Biochemist: The target is a Chryseobacterium protein containing HipA N-terminal subdomain 1: MKTKEEQLKIYSAYLPYGLNFQITIGWDNSVIKLDSINCYPSERLILNNNPYYEAKKVKPILYPLDMLTQEIEHEGEKFIPLRKVLEEYHFDLTKMDEKYILSFKEALFEVDMSYKTAQMLLSWHFNIFQLPEDLYINKATLNQKSC

The starting binder is an antibody Fv: VH: EVQLQQSGPELVKPGASVKMSCKASGYTSTSNKMHWVKQKPGQGLEWIGYINLNNGYTKYNEKFKGKATLTSDKSSSTAYMELSSLTSEDSAVYYCARGYLLAYWGQGTLVTVSA VL: DIVMTQSPATLSVTPGDRVSLSCRASQSVSYELHWYRQKSHESPRLLIKYAKILISGIPSRFSGSGSGSDFTLSINSVEPEDVGVYYCQNGYDDVYTFGSGTKLEIK

Here is the predicted structure of the unmutated complex.
Amino acid sequence: MKTKEEQLKIYSAYLPYGLNFQITIGWDNSVIKLDSINCYPSERLILNNNPYYEAKKVKPILYPLDMLTQEIEHEGEKFIPLRKVLEEYHFDLTKMDEKYILSFKEALFEVDMSYKTAQMLLSWHFNIFQLPEDLYINKATLNQKSC
Amino acid sequence: EVQLQQSGPELVKPGASVKMSCKASGYTSTSNKMHWVKQKPGQGLEWIGYINLNNGYTKYNEKFKGKATLTSDKSSSTAYMELSSLTSEDSAVYYCARGYLLAYWGQGTLVTVSA
Amino acid sequence: DIVMTQSPATLSVTPGDRVSLSCRASQSVSYELHWYRQKSHESPRLLIKYAKILISGIPSRFSGSGSGSDFTLSINSVEPEDVGVYYCQNGYDDVYTFGSGTKLEIK
Repeated sequence: MKTKEEQLKIYSAYLPYGLNFQITIGWDNSVIKLDSINCYPSERLILNNNPYYEAKKVKPILYPLDMLTQEIEHEGEKFIPLRKVLEEYHFDLTKMDEKYILSFKEALFEVDMSYKTAQMLLSWHFNIFQLPEDLYINKATLNQKSC
Repeated sequence: EVQLQQSGPELVKPGASVKMSCKASGYTSTSNKMHWVKQKPGQGLEWIGYINLNNGYTKYNEKFKGKATLTSDKSSSTAYMELSSLTSEDSAVYYCARGYLLAYWGQGTLVTVSA
Repeated sequence: DIVMTQSPATLSVTPGDRVSLSCRASQSVSYELHWYRQKSHESPRLLIKYAKILISGIPSRFSGSGSGSDFTLSINSVEPEDVGVYYCQNGYDDVYTFGSGTKLEIK
């Protein structure tokens, strides 16, 4: 389980991008969109100024990093995320093969990541902070179900 | 931030073996590959092989099969390289480097083989 | 194995010069070509990844270009601290190969 400070760092990175959370208490599967984060001295993080959305009662809905090489749909557009990242670096995709794409994925977090790349992944709701599987809802599985 | 600390210099006789270590510290989102690289005095870099720190898988440069043996201790995040049947040709600095890109380098271990 | 051929072997320059270092691979490696610099008595340092992505903290006077089998590292105005040996490297097909190196020195 992440500390209050760690949760604040992780969740606040998604504030500009409207990260969705699923309620995990009881049988309520409602989804909320992150609008604000409220920090209280009582070790509590409250989302959207609503005590029902306490951080321990919700999980973020995120794409696992394996989806970087798979087609996703975000805001009505279908695309392969890693190809958009490569285009932002101005690579000529016609000169790439599958081995290079897999190599680039493996090394994406290794040395540094440009701020622009980090913003792109955050905006698509990727698990950029590599939360363990039990701390988030897999967006890829959820999207398949909702279709 | 990954930091790699290598064991100290070795002075050894021909025919002997030497085992050196490379300890990784710090959190890493990089590959579990720990590479070993040879550099003879005044010469270029020569890749020896790597070991995967998580599962122990090894890959060797064909030139170094039979010369170098790579092992690791997952609990201490430490990689080891043993060089056998030492000759003067094995006198070099040996680096460990970590990552898919060899982005993080140790300080090197000097091995001197002297009669 | 992929052979990496670097040229020139030695490059002697005056501060402020524009220089280019060449690396040729024996077969296509797409963009998987990385550049390192090794200063005297130091470990190698990664400068450029994937042919053209400059590593954070490396001065903007450094740049990389190329794809396939022909690659270039450029320094648009050489500074005295740029002396050292420059290596190209690839890990294409999970076999790791360094070029022979280009020594950059100040006249």

How does it sit?

Structural biologist: VL covers the target's F91, Y100 and F104, while CDR-H3 of VH lies against its E106, A107 and E110. Numbering is sequential along each chain, and binder residues always carry VH or VL. All structures and outcomes here are computed, so each verdict reflects a predicted interface, with no assay behind it.

Biochemist: What happens with VH S29V, VH G99N and VH Y104M?

Structural biologist: VH S29 grazes target F109 and Q130, VH G99 grazes E110, and VH Y104 hydrogen-bonds to the E110 backbone. The mutant is a large predicted loss. VH N99 rests against E110, but VH V29 and VH M104 make no lasting contact, and VH L101 also loses its bond to E110. A disturbed hold on that loop may be responsible, though no edit is isolated.

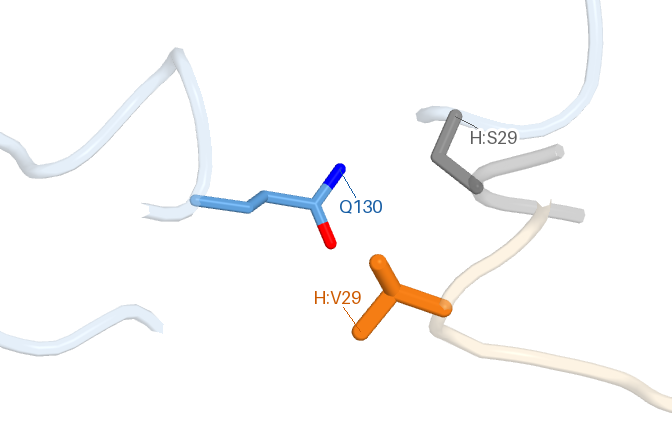
VH S29V near target Q130, with the old binder laid onto the new pose, the old side chain gray, the new orange and the target blue. The close-ups each come from a single predicted structure, whose polar contacts are dashed; the text goes by what most predictions agree on, which may be fewer bonds.

Biochemist: And VH R98H with VL K52Y?

Structural biologist: VH R98 only brushes target E110, while VL K52 lies against F91 and bonds to the backbone of Y89 and H90. This is a predicted loss, so the start remains the running best. VH H98 still brushes E110, but VH T30 and VH A103 lose their packing there. VL Y52 keeps only F91. Either the bulky ring or a shifted CDR-H3 could be the cause.

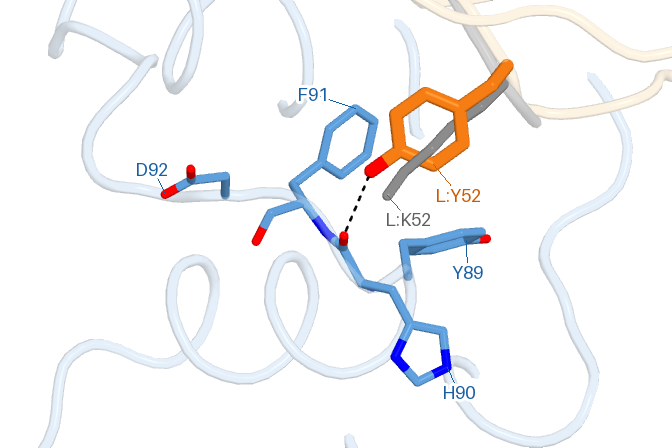
VL K52Y beside target Y89, H90, F91 and D92.

Biochemist: What about VL E32G with VL Y50W?

Structural biologist: Both old residues hydrogen-bond to target S103, and VL Y50 also contacts F91, Y100, F104 and A107. A predicted gain makes this the running best. VL G32 hardly reaches target Y100, while VL W50 covers F91, Y100, S103 and F104 without the old bonds. The broader indole plausibly suits this aromatic patch, though glycine may contribute.

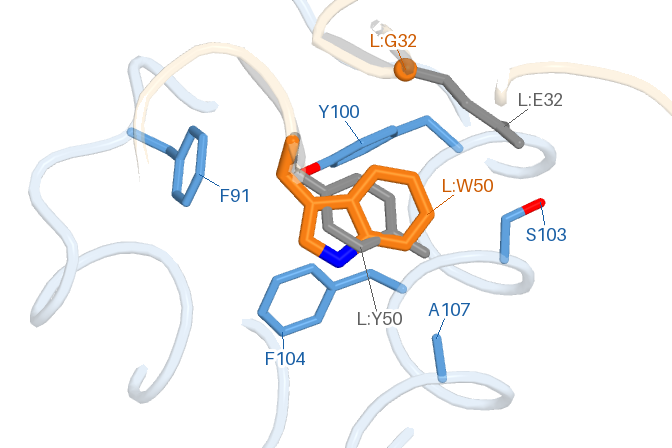
VL Y50W and VL E32G with target F91, Y100, S103, F104 and A107.

Biochemist: How do VH Y104F, VL S30L, VL Y31S and VL D93T fare?

Structural biologist: VH Y104, VL S30 and VL Y31 bond to the target backbone at E110, K95 and D92, respectively. VL Y31 also nestles against F91, M96 and Y100, and VL D93 skims K99. The predicted loss is large. The mutant cannot be placed reliably, so its contacts are unknown. Removing a well-packed ring and nearby hydrogen bonds together may be too much.

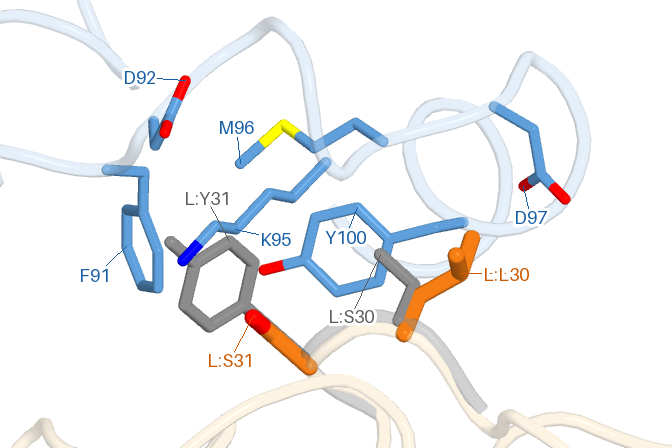
VL Y31S and VL S30L, laid onto the earlier pose, near target F91, D92, K95, M96 and Y100.

Biochemist: And just VL S30F with VL Y31A?

Structural biologist: These replace the same serine at target K95 and the tyrosine against F91, M96 and Y100. Again there is a large predicted loss, with no trustworthy pose. Both mutants shrink VL Y31, suggesting its ring matters, but both also put bulk at VL position 30.

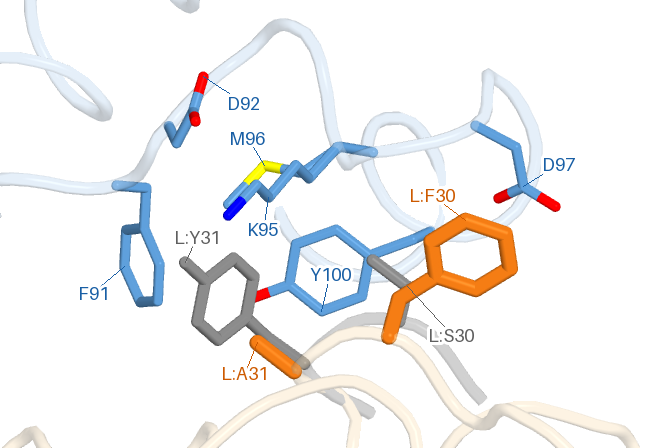
VL Y31A and VL S30F near target F91, D92, K95, M96 and Y100.

Biochemist: What do VH Y100R, VL K49S and VL I55L do?

Structural biologist: VH Y100 contacts target E106 and A107, and its backbone bonds to E110. VL K49, in the framework, bonds to the backbone of V111 and D112, and VL I55 touches V111. Together they bring a predicted gain and are carried forward. VH R100 keeps the old contacts, adding a hydrogen bond to S103 and a salt bridge to E106, which VH K33 now pairs with too. VL S49 lets go, while VL L55 stays on V111. Positive charge at E106 is a likely contributor.

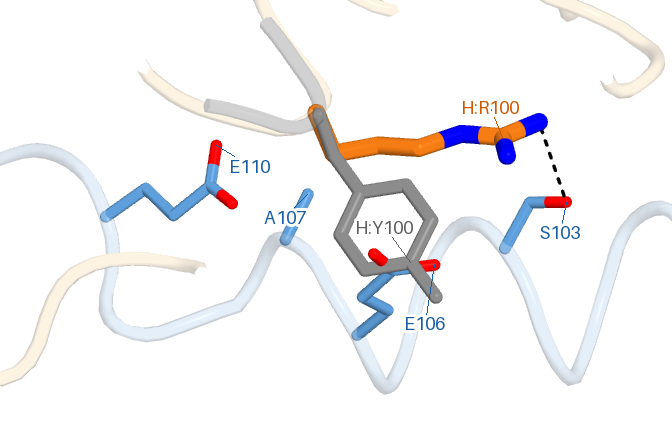
VH Y100R with target S103, E106, A107 and E110.

Biochemist: What about VL G32E, VL S49K, VL K52Q and VL D94N?

Structural biologist: VL G32 grazes target Y100, VL K52 holds Y89, H90 and F91, and the other two have no stable contact. The result is a predicted gain and a new running best. The restored VL E32 bonds to S103, and VL K49 to the V111 and D112 backbone. VL Q52 keeps the lysine's contacts, while VL N94 stays off the target. Recovered hydrogen bonds may explain it, but the credit cannot be divided.

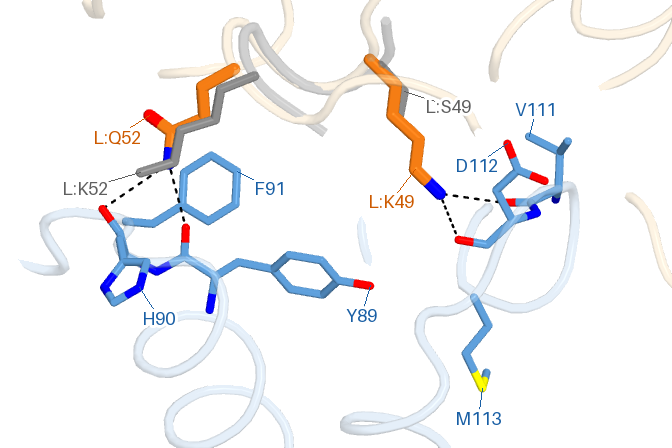
VL K52Q and VL S49K with target Y89, H90, F91, V111 and D112.

Biochemist: And VH K33R with VL S56Y?

Structural biologist: VH K33 forms a salt bridge with target E106, and VL S56 bonds to D112 through both backbone and side chain. The prediction is essentially unchanged, and neither edit is kept. VH R33 preserves the bridge and VL Y56 the backbone bond, so the serine hydroxyl seems dispensable.

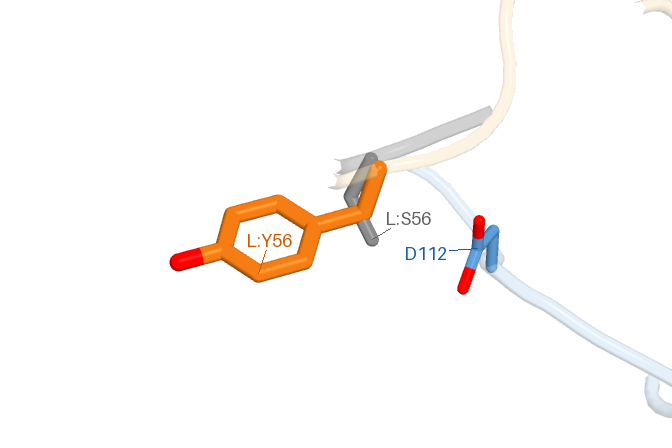
VL S56Y beside target D112.

Biochemist: How about VH R100T, VL W50I, VL Q52M and VL L55K?

Structural biologist: VH R100 pairs with target E106, VL W50 covers the aromatic patch, VL Q52 bonds to Y89 and H90, and VL L55 touches V111 and D112. A large predicted loss follows. VH T100 hydrogen-bonds to E106, but both salt bridges there disappear. VL I50 loses target Y100 and S103, VL M52 keeps only F91, and VL K55 only V111. Lost charge pairing and thinner aromatic coverage are plausible causes.

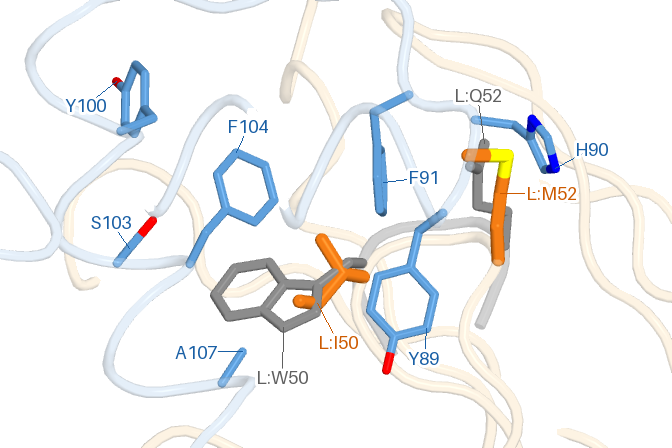
VL W50I and VL Q52M with target Y89, H90, F91, Y100 and F104.

Biochemist: What comes of VH L101N, VH A103Y and VL E32H?

Structural biologist: VH L101 sits on target A107 and E110, VH A103 on E110 and V111, and VL E32 bonds to S103. This mutant shows a large predicted loss. No dependable pose emerges, so contacts cannot explain it. Making the leucine polar or crowding either other site could spoil the fit.

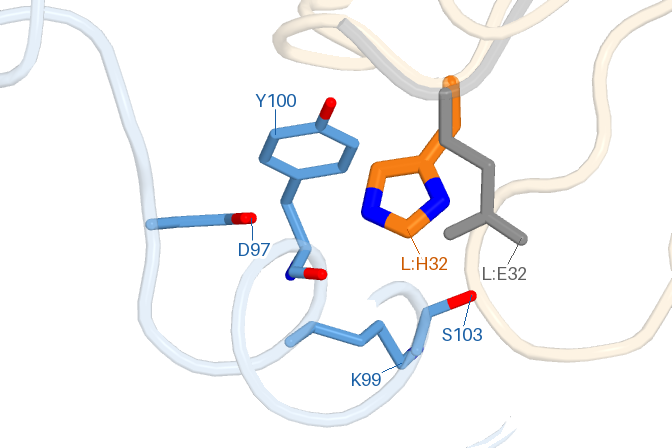
VL E32H near target D97, K99, Y100 and S103.

Biochemist: And VL S30K with VL L55Y?

Structural biologist: VL S30 bonds to the target's K95 backbone and touches its Y100, while VL L55 rests on V111 and D112. The pair gives a predicted loss. VL K30 contacts target D97 and Y100 but drops the bond. VL Y55 keeps the leucine's partners, yet VL K49 loses its bond to V111. The larger side chains may displace those bonds to the target backbone.

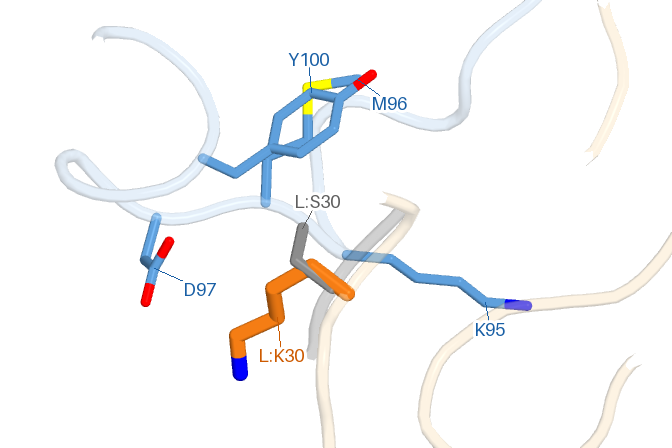
VL S30K with target K95, M96, D97 and Y100.

Biochemist: What about VH L102M with VL Q52S?

Structural biologist: VH L102 scarcely meets target E110, and VL Q52 bonds to Y89 and H90 while touching F91. The prediction stays about level, and the running best stands. VH M102 has no steady partner and VL S52 merely brushes F91. The glutamine's bonds therefore look optional, and their absence alone probably doesn't explain the earlier losses.

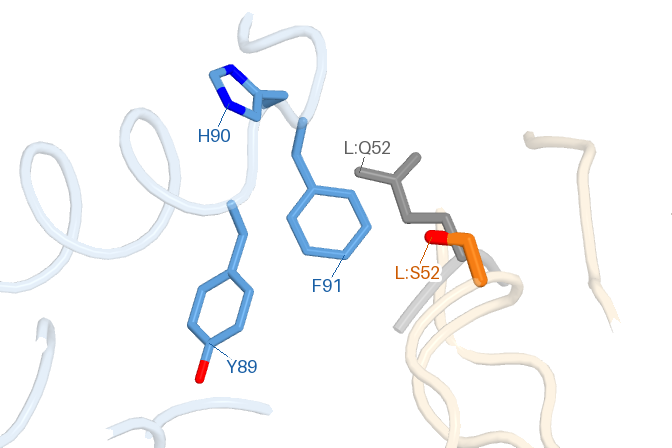
VL Q52S beside target Y89, H90 and F91.

Biochemist: And VH S29R with VH S31D?

Structural biologist: In the running best, VH S29 bonds to the target's F109 backbone and VH S31 to E106. There is no clear predicted change, so neither edit is adopted. VH R29 reaches Q130 instead, and VH D31 loses contact. These serine bonds apparently contribute little.

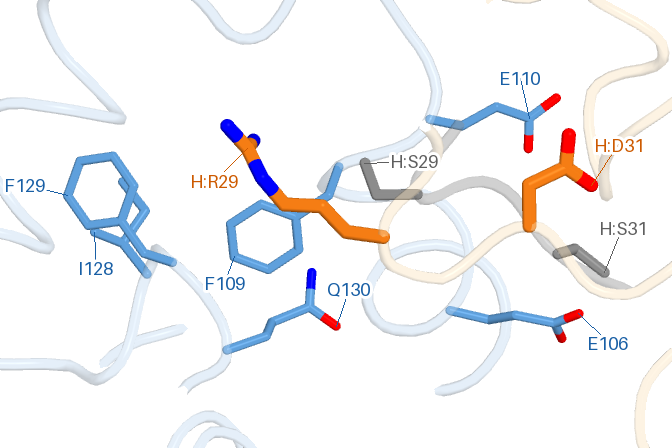
VH S29R and VH S31D near target E106, F109, E110 and Q130.

Biochemist: What if VH R100Y, VL W50Y and VL L55I restore the starting residues?

Structural biologist: The current residues engage target E106, the aromatic patch, and V111 with D112, respectively. Reverting them produces a large predicted loss. VL Y50 regains its bonds to S103, but both E106 salt bridges vanish and VL I55 touches only V111. This suggests that the arginine, tryptophan and leucine, as a group, outweigh those tyrosine bonds.

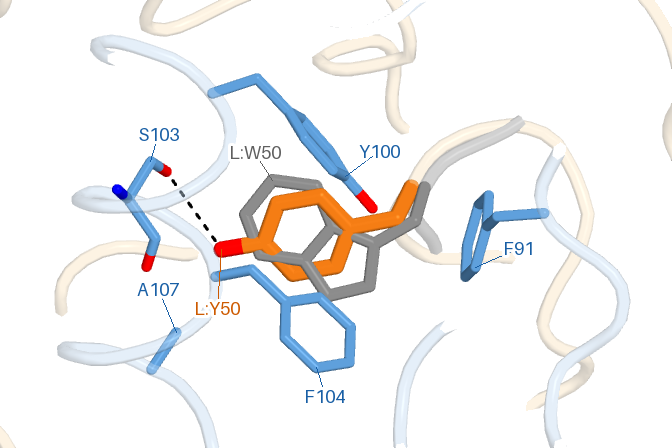
VL W50Y with target F91, Y100, S103, F104 and A107.

Biochemist: And VH R100T with VH A103G?

Structural biologist: VH R100 contacts target S103, E106, A107 and E110, and VH A103 lies against E110 and V111. The outcome is a predicted loss. VH T100 bonds only to E110, and VH G103 hardly meets V111. Every mutant that removes this arginine fares worse, which points to its reach and charge, although it never changes alone.

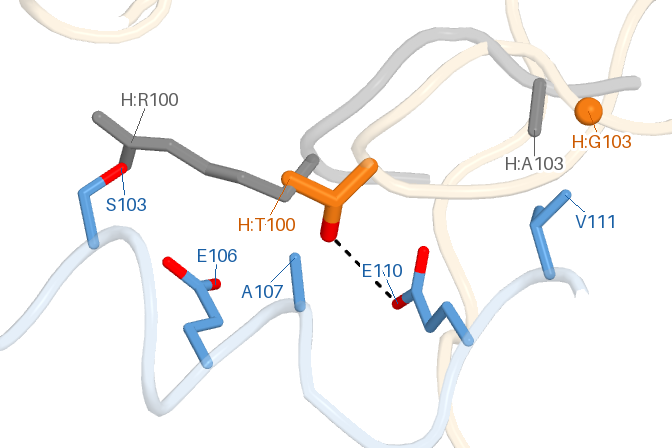
VH R100T and VH A103G with target S103, E106, A107, E110 and V111.

Biochemist: Which design is best overall?

Structural biologist: The seventh mutant, a large predicted gain over the start. It carries VH Y100R, VL Y50W, VL K52Q, VL I55L and VL D94N: VH: EVQLQQSGPELVKPGASVKMSCKASGYTSTSNKMHWVKQKPGQGLEWIGYINLNNGYTKYNEKFKGKATLTSDKSSSTAYMELSSLTSEDSAVYYCARGRLLAYWGQGTLVTVSA VL: DIVMTQSPATLSVTPGDRVSLSCRASQSVSYELHWYRQKSHESPRLLIKWAQILLSGIPSRFSGSGSGSDFTLSINSVEPEDVGVYYCQNGYDNVYTFGSGTKLEIK

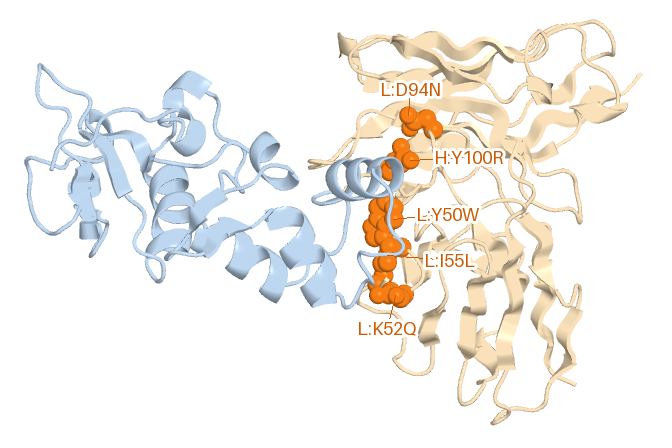
The final complex, with the target pale blue, the binder pale orange and side chains that differ from the start as orange spheres.

Biochemist: So what does this target want from a binder?

Structural biologist: With the caution that edits always come in groups, the predictions favor large aromatics at VL 31 and VL 50 over the patch around target F91 and Y100, and long, positive side chains at VH 100 and VH 33 beside target E106. Along the target's E110 to D112 loop, they favor nonpolar packing from VH L101, VH A103 and VL L55, with hydrogen bonds from VH Y104 and VL K49. A small donor suits VL 30, facing the target's K95 backbone.

VH 29, VH 31, VL 52 and VL 56 tolerate some change. The predictions argue against shrinking the VL aromatics, removing the arginine, enlarging VL 30, or remodelling the CDR-H3 residues that hold target E110.